# Shaping a nanobody against a GSKIP domain-containing protein

The starting design is a 122-residue nanobody that sits mainly along a helical stretch near the C-terminus of its target, a GSKIP domain-containing protein from Flustrina (the sequence may be one domain of it). All structures and binding effects here come from computation, not measurement.

Target: MEDYDLRNECSRIITEIQPHVSSAEVSKTLEYTYSVAHMNLVTKEDIKMCVRLTARGFEIVGDEFDTANKEPTITYELIDQLLSDLSPKYRESFSYLLAQKLQNLQ

Starting nanobody: QVQLVESGGGLVQAGGSLRLSCAASGSISNIFIMGWYRQAPGKQRELVAVIIDGTVPYYADSVEGRSTISSDNAKNTVYLQLSSLKPEDTAVYYCNAVSDEEFTFSNVIAYWGQGTQVTVSS

Predicted structure:
């Protein structure tokens, strides 16, 4: 039994999505605690966003880095849902990686 | 449950062309990747081409410029056109489909056809 810490989840996500976005980093100025985390993303379409992670999920809270000035209208359960909804190139990049992994399976 | 039915393999001379077909049936609504892999004797299975969401193709370097993958979504059928065939293209070609029940990439299921032999004579 391990304590749930959203910073660990945020860090894992940033590493996992890195190949499929232009950039992903933890916000250096917004809240980053065991219960709330913020990350700055740039999609391969060059769309910037600031995303908040809480126990409720992922919410876009800004259209710029380090910005939490939007009231989110959608909470996504998974980051893949958010990025697949907003970034066709994310969905394509991730799908192609999956297809490549299948060539090594029996 | 997804069933894949392949056709179009055979013997062809170098420089020739072939068109492989794969028809999908069953619970196909969650399929987001279809494509083709090949395995030559004594070698590992390798990716040839895939089409994502029925619209976006990707090709392995070994067939880039010599192949076209396309989809007929009304027939749930994917085609691979191979041209300028070389003896090294000789392999069993397998159709593949990948589904994701929740579109989360966390629970994907891969389906495979029985394979169709392509033999390119020198």
């Amino acid at each position: 039994m391990e304590d749930y810490d959203l910073r660990n989840e945020c860090s894992r996500i940033i590493t996992e999505i890195q190949p499929h976005v232009s950039s992903a980093e933890v916000s250096k100025t917004l809240e980053y605690t065991y219960s709330v985390a913020h990350m700055n993303l740039v999609t391969k379409e060059d769309i910037k966003m600031c995303v908040r992670l809480t126990a409720r999920g992922f919410e876009i809270v800004g259209d710029e880095f380090d910005t939490a000035n939007k009231e989110p209208t959608i909470t996504y359960e998974l980051i893949d849902q958010l990025l697949s909804d907003l970034s066709p190139k994310y969905r394509e990049s991730f799908s192609y990686l999956l297809a490549q992994k299948l060539q090594n399976l029996q | 449950q997804v069933q894949l039915v392949e056709s179009g393999g055979g013997l062809v001379q170098a420089g020739g062309s072939l068109r492989l077909s794969c028809a999908a049936s069953g619970s196909i609504s969650n399929i987001f990747i279809m494509g083709w892999y090949r395995q030559a004797p004594g070698k590992q299975r390798e990716l040839v081409a895939v089409i994502i969401d029925g619209t976006v193709p990707y090709y392995a370097d070994s067939v880039e410029g010599r192949s076209t993958i396309s989809s007929d979504n009304a027939k749930n059928t994917v085609y691979l056109q191979l041209s300028s065939l070389k003896p090294e293209d000789t392999a069993v070609y397998y159709c593949n489909a990948v589904s994701d029940e929740e579109f989360t990439f966390s629970n994907v299921i891969a389906y495979w056809g029985q394979g169709t032999q392509v033999t390119v004579s020198s």

Numbering runs sequentially along each chain, not by an antibody scheme. The binder's CDR1 rests on target S95 and L98, its CDR2 covers target R91 through A99, and its CDR3 reaches from target D80 to L102. Binder framework residues Y37, R45, L47 and W112 hold the end of the helix, around target L102 and Q103. Each variant changes the baseline, the best design so far.

## 1. N96D

Binder N96, in CDR3, only grazes target L102. What does a negative charge do here?

The prediction is essentially unchanged, and the baseline stays. The aspartate remains just as peripheral, which probably explains the tolerance, while binder T104 settles against target Q81.

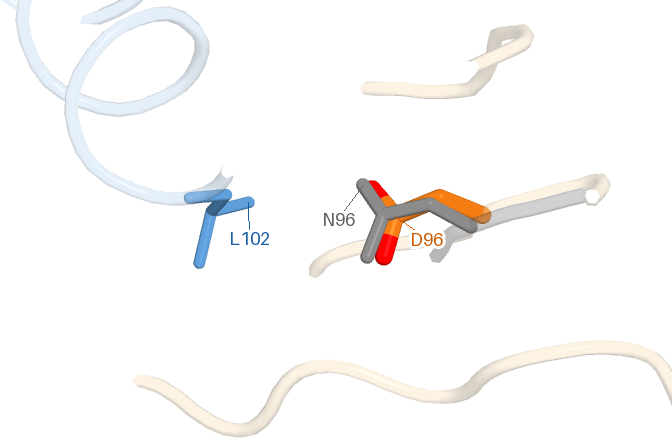
N96D beside target L102, with the old side chain gray, the new one orange and target residues blue. The close-ups each come from a single predicted structure, whose polar contacts are dashed; the description keeps to bonds found in a majority of the models.

## 2. D53E + T104Y

In CDR2, binder D53 forms a salt bridge with target R91; in CDR3, binder T104 brushes target L78, D80 and Q81. How do two larger side chains fare?

The variant comes out far behind in the prediction, with no reliable placement on the target. Glutamate keeps the charge but may misalign the bridge, and tyrosine may crowd the loop.

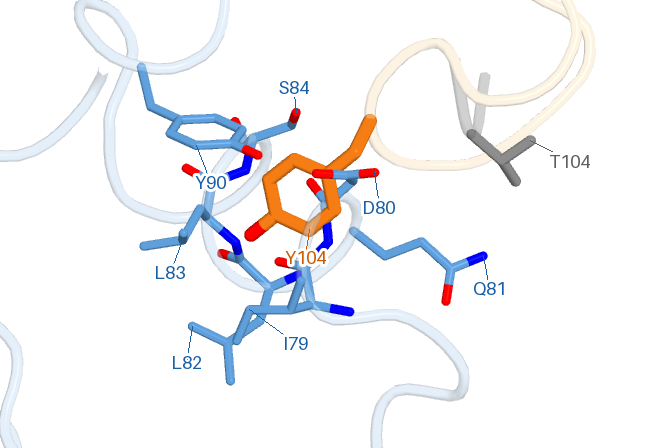
T104Y near target D80, Q81 and S84, with the variant overlaid on the earlier pose.

## 3. F32Y + F105Y + V108L

Binder F32 (CDR1) and V108 (CDR3) lean on target L98, and binder F105 (CDR3) on target D80 and F94. What follows from two added hydroxyls and a longer aliphatic side chain?

This variant underperforms in silico, and its pose is uncertain. Burying a hydroxyl without a partner is costly, which could matter here, but the three changes cannot be separated.

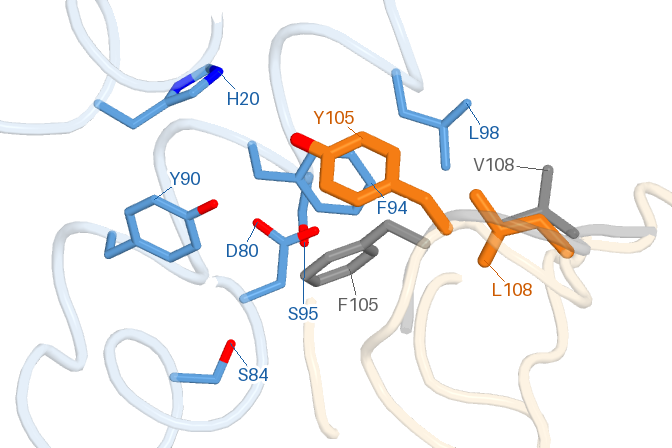
F105Y + V108L near target D80, F94, S95 and L98.

## 4. V98T

Binder V98, in CDR3, lies at the edge of target L98 and L102. Does a polar residue of similar shape matter?

By the model, binding is about as likely as before, so the baseline stands. Threonine still skims target L102, and binder L47 adds contact with target A99 and Q100. Valine's greasiness seems to contribute little.

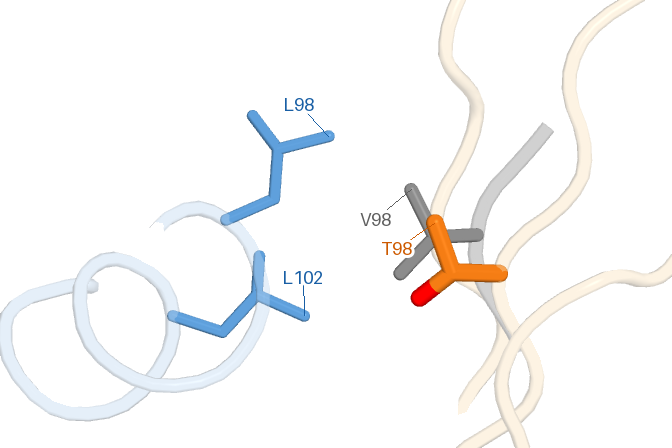
V98T beside target L98 and L102.

## 5. V98L + F105S

Binder V98 is marginal to the interface, whereas F105 lies against target D80 and F94. What if the first grows and the second shrinks?

The pair comes out behind in the prediction, without a dependable pose. Serine is probably too short to cover target F94, though the leucine may also fit poorly.

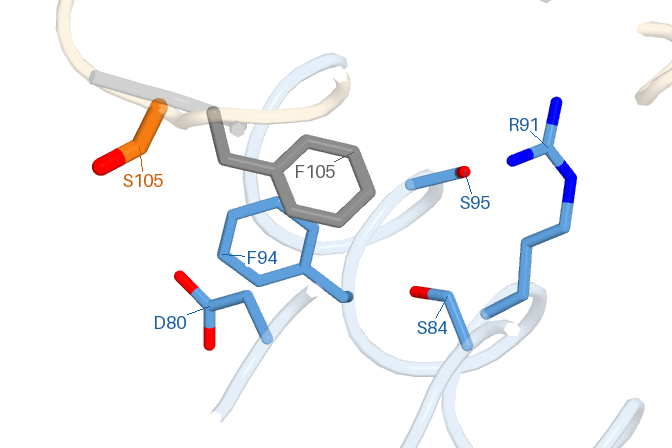
F105S near target D80, R91 and F94.

## 6. V98E + A110W

Binder A110, in CDR3, sits against target L102, which binder V98 just reaches. How does this patch take an acid and a large ring?

The model finds binding far less likely and settles on no clear arrangement. Glutamate would bring charge toward leucines, and tryptophan may overfill a space suited to a methyl group.

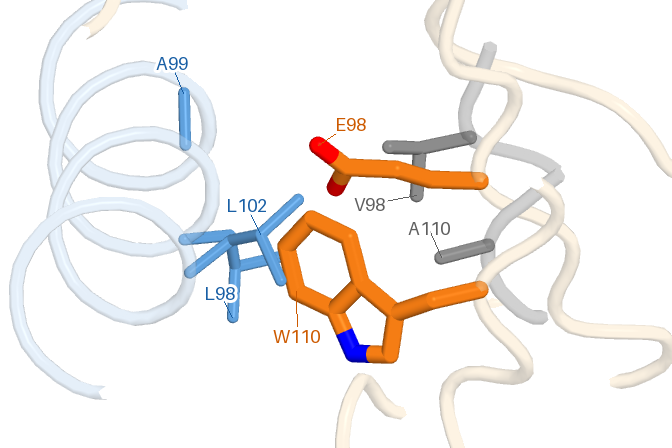
A110W + V98E near target L98, A99 and L102.

## 7. T104G

Binder T104 makes only glancing contact with target L78, D80 and Q81. What happens without its side chain?

The variant outperforms the baseline in silico and replaces it. Glycine itself touches little, but binder F103 now rests on target Q81 and hydrogen-bonds to it through the backbone, while binder F105 gains target R91. Glycine's backbone freedom probably lets its neighbours settle closer.

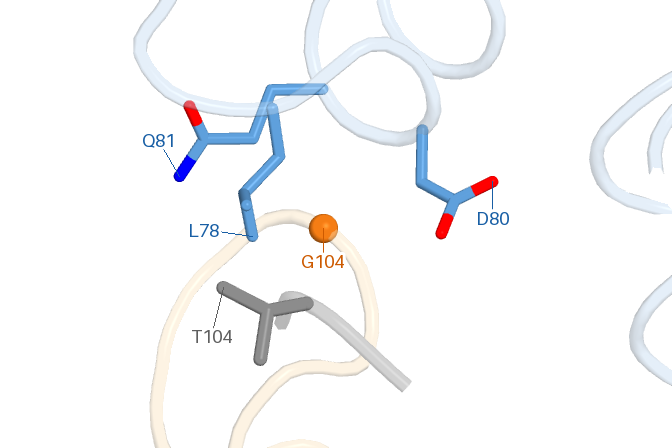
T104G beside target L78, D80 and Q81.

## 8. F32H + F105H

Binder F32 now rests on target S95 and L98, and F105 on target R91 and F94. Can histidines stand in for them?

Binding becomes less likely, by the model. Binder H32 hardly reaches the helix, and H105 hydrogen-bonds to target Q81 instead. Binder F103 leaves Q81 for target D80, R91 and F94. Smaller, more polar rings appear to cover the hydrophobic surface less well.

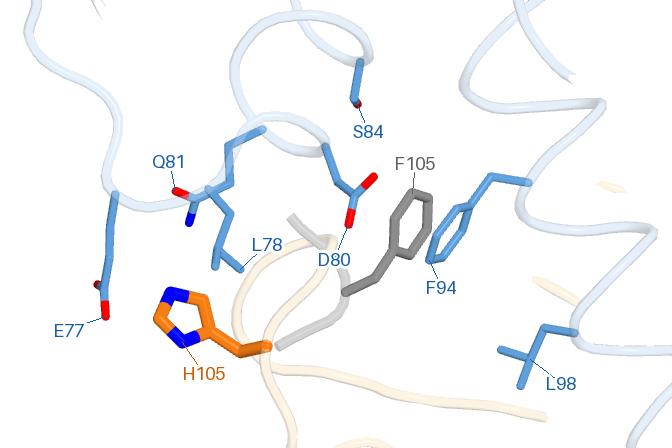
F105H near target D80, Q81 and F94.

## 9. Y58K + S106A

Binder Y58, in CDR2, lies on target E92 and Y96 and hydrogen-bonds to E92. Binder S106, in CDR3, grazes target L78. What do lysine and alanine bring?

They come out ahead in the prediction, and both enter the baseline. Binder K58 keeps contact with target Y96, which also gains packing from binder V50 and a hydrogen bond from the backbone of binder Y59. Binder A106 stays peripheral. A positive charge near target E92 may help, although no salt bridge appears in this pose and neither change is isolated.

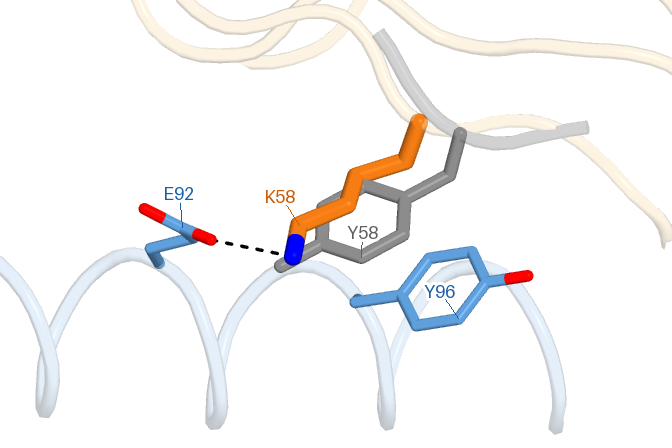
Y58K beside target E92 and Y96.

## 10. F32L + Y59W + V108L

Binder F32 covers target S95 and L98, the backbone of binder Y59 (CDR2) bonds to target Y96, and binder V108 now has no lasting contact. How does this hydrophobic reshuffle do?

It underperforms badly in silico. Binder W59 spreads over target S95, Y96 and A99, and binder L108 reaches target L98, but binder L32 is left skimming target D80. Binder L47 and A110 lose their packing on target Q103 and L102, respectively. The nanobody seems to shift, trading away established contacts.

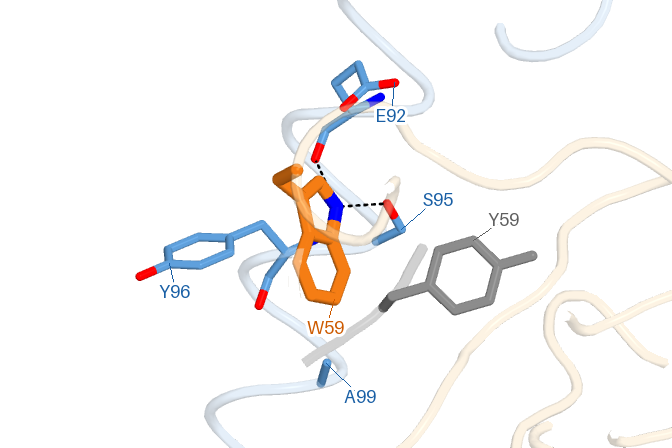
Y59W near target S95, Y96 and A99, with the old binder overlaid on the new pose.

## 11. D53G + Y59D

Binder D53 pairs with target R91, and Y59 offers its backbone to target Y96. What if CDR2 loses one acid and gains another?

The prediction puts this variant far behind, with no trustworthy pose. Glycine cannot make the salt bridge, and the new aspartate may be poorly suited to the neighbourhood of an aromatic ring.

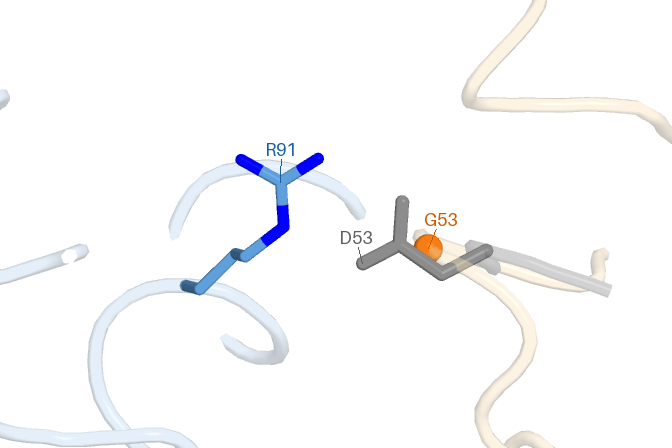
D53G beside target R91, with the variant overlaid on the earlier pose.

## 12. I52S + G104S

Binder I52, in CDR2, spans target E92, S95 and Y96, while G104 passes lightly by target L78, D80 and Q81. What does serine do at both sites?

By the model, the variant is much less likely to bind. Both serines barely meet the target. Binder T55 picks up target E92, but binder F32 loses its packing and D53 its salt bridge. Isoleucine's bulk may brace the surrounding contacts, and losing glycine may also stiffen CDR3.

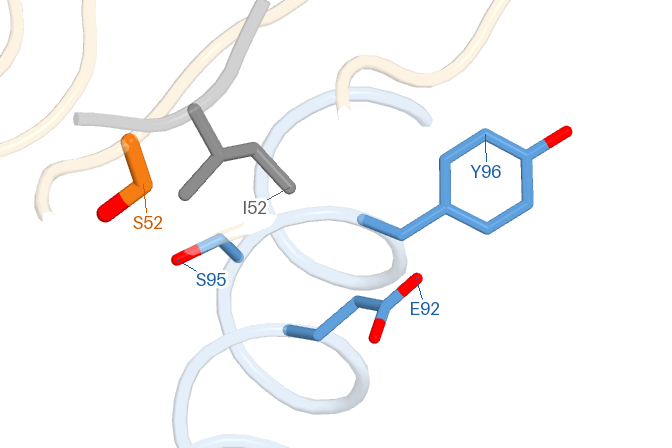
I52S beside target E92, S95 and Y96.

## 13. I52V + A110D

Binder I52 lies across target E92, S95 and Y96, and A110 against target L102. How do a one-carbon trim and a new carboxylate fare?

They fall far behind in the prediction, and the pose is unresolved. Charge pressed against a leucine is a plausible cause, perhaps compounded by valine's shorter reach.

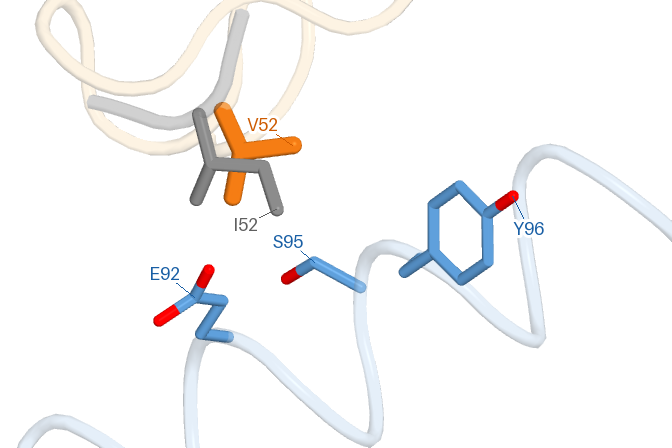
I52V beside target E92, S95 and Y96.

## 14. K58R + F105P

Binder K58 rests on target Y96, and F105 on target R91 and F94. What comes of arginine and proline?

The variant underperforms in silico. Binder R58 keeps target Y96 and forms a salt bridge with target E92, but P105 only brushes target L78 and Q81. Binder F103 loses target Q81, and binder F32 loses target S95. Short, rigid proline probably costs more than the bridge returns.

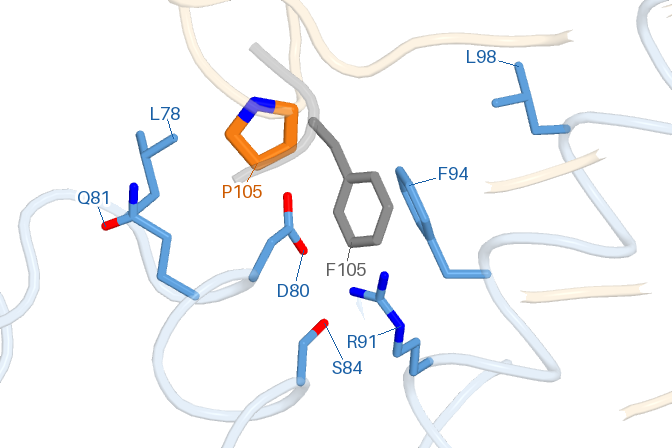
F105P near target L78, Q81, R91 and F94.

## 15. F103G

Binder F103, in CDR3, meets target Q81 through packing and a backbone hydrogen bond. How much does its ring matter?

The variant comes out level in the prediction and is not carried forward. Glycine scarcely touches target Q81, but binder D53 adds packing on target R91, and binder F105 on target S84. The ring seems dispensable, perhaps because other contacts compensate.

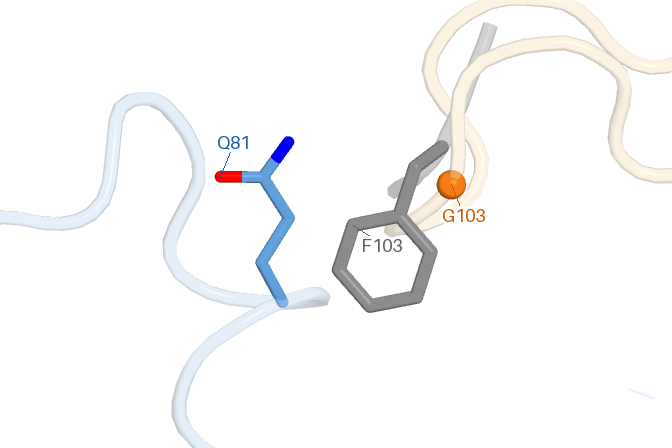
F103G beside target Q81.

## 16. F32Y + V50I + Y59W

Binder F32 touches target S95 and L98, V50 (CDR2) touches target Y96 and A99, and the Y59 backbone bonds to target Y96. What if all three grow?

The model rates binding as less likely. Binder I50 keeps valine's partners, but Y32 moves to target R91, and W59 lacks the hydrogen bond. Leaving the patch at target L98 may be part of the cost.

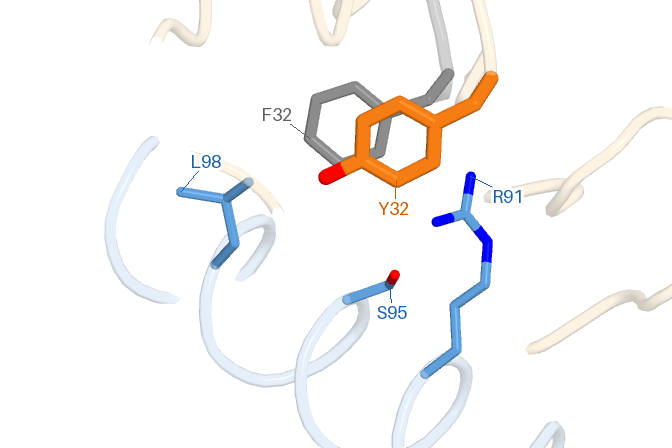
F32Y near target R91, S95 and L98.

## 17. V98W

Binder V98 only just reaches target L102. What does tryptophan do in its place?

It comes out behind in the prediction. The ring does pack on target L102, and binder F103 gains target S84 and D85. However, binder A110 loses L102, and binder R45 loses its hydrogen bond to the backbone of target L105. The extra bulk apparently displaces useful contacts.

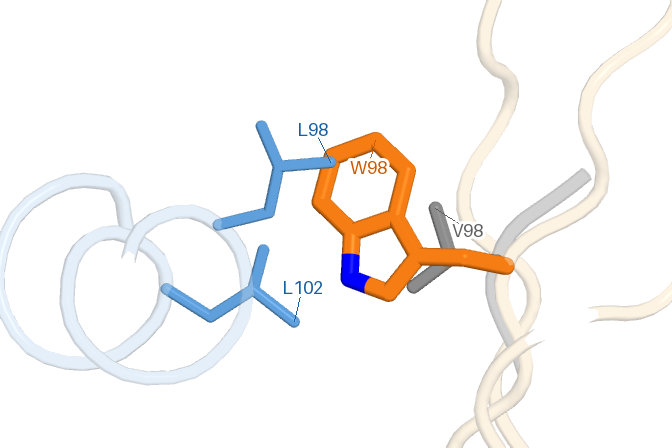
V98W beside target L98 and L102.

## 18. F103G + F105R + V108Y

Binder F103 holds target Q81, F105 lies on target R91 and F94, and V108 has no stable partner. How does this remodelled CDR3 fare?

It outperforms the baseline by a wide margin in silico, and all three changes are kept. Binder R105 preserves the packing on target R91 and F94 and hydrogen-bonds to target S95. Binder Y108 covers target L98, while G103 touches little. The backbones of binder R105 and A106 bond to target D80, and that of binder E102 to target Q81.

These gains seem to outweigh lost contacts with target Y96 and two like-charge pairings, binder R105 near target R91 and binder D100 near target D80. Arginine's long chain can plausibly pack while its tip makes a polar contact. F103G alone made little difference, but the share of each change in this combination is unknown.

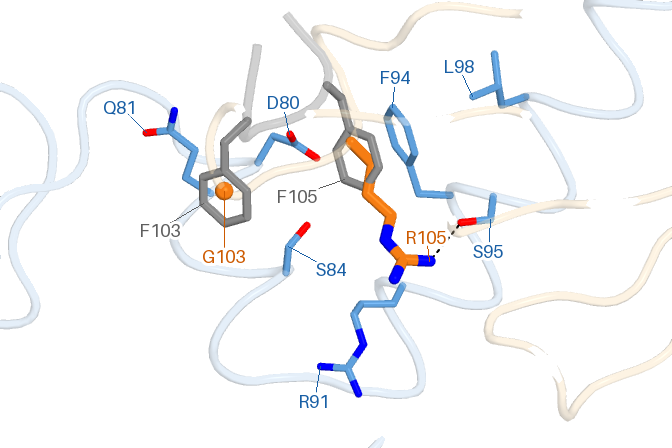
F105R + F103G near target D80, Q81, R91, F94 and S95.

## 19. I33V + I52V + N107F

Binder I33 (CDR1) rests on target S95, I52 spans target E92, S95 and Y96, and N107 (CDR3) grazes target L78. What follows from two trims and an added ring?

The variant is less likely to bind, by the model. Binder F107 gains packing on target L78, but V33 hardly reaches target S95, and V52 keeps only that residue. Binder E102 also nears the like-charged target E77, though binder D100 eases away from target D80. Thinner coverage of the helix is a likely cost.

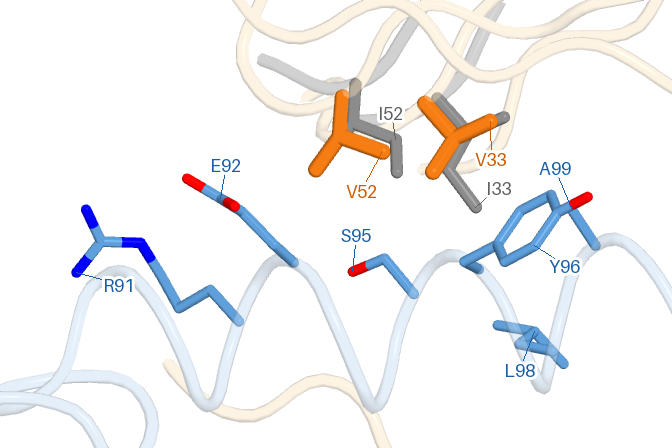
I52V + I33V near target E92, S95 and Y96.

## The resulting design

The best design overall is variant 18, carrying Y58K + F103G + T104G + F105R + S106A + V108Y. It comes out far ahead of the start in the prediction, with a confidently modelled interface.

Final nanobody: QVQLVESGGGLVQAGGSLRLSCAASGSISNIFIMGWYRQAPGKQRELVAVIIDGTVPKYADSVEGRSTISSDNAKNTVYLQLSSLKPEDTAVYYCNAVSDEEGGRANYIAYWGQGTQVTVSS

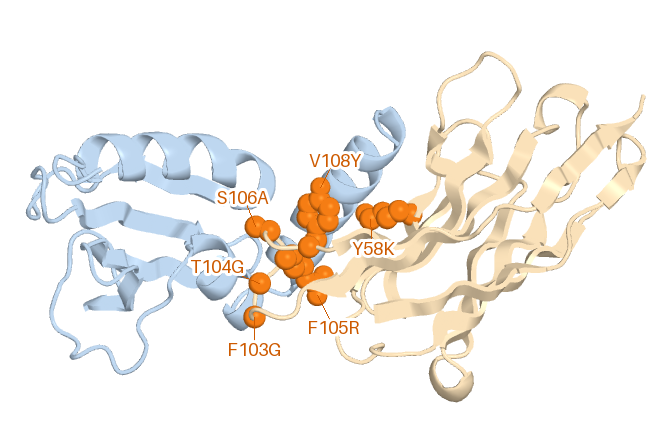
The whole final complex, with the target pale blue, the binder pale orange and side chains that differ from the start as orange spheres.

## What this target wants

The predictions favor close coverage of the target helix from R91 to Q103. Hydrophobic binder residues F32, I33, V50 and I52 cover its middle, joined by Y108 on target L98. Binder K58 lies on target Y96 and, in the final model, forms a salt bridge with target E92. At the helix end, binder Y37, R45 and L47 supply hydrogen bonds, while A110 and W112 pack on target L102.

In CDR3, the predictions favor glycine at binder 104 and a backbone able to bond to target D80 and Q81. Binder 105 appears to need a side chain that reaches target R91 and F94, as phenylalanine and arginine do. Variants with tyrosine, serine, histidine or proline there all fall behind.

The predictions argue against bulk at binder 98, bulk or negative charge at 110, shortening I52, and replacing F32, D53 or Y59. Only the first is shown by a single change, and the final model lacks the D53 salt bridge and the Y59 hydrogen bond, so the other cautions are less certain. Throughout, a new contact appears worthwhile only if it brings more than it displaces.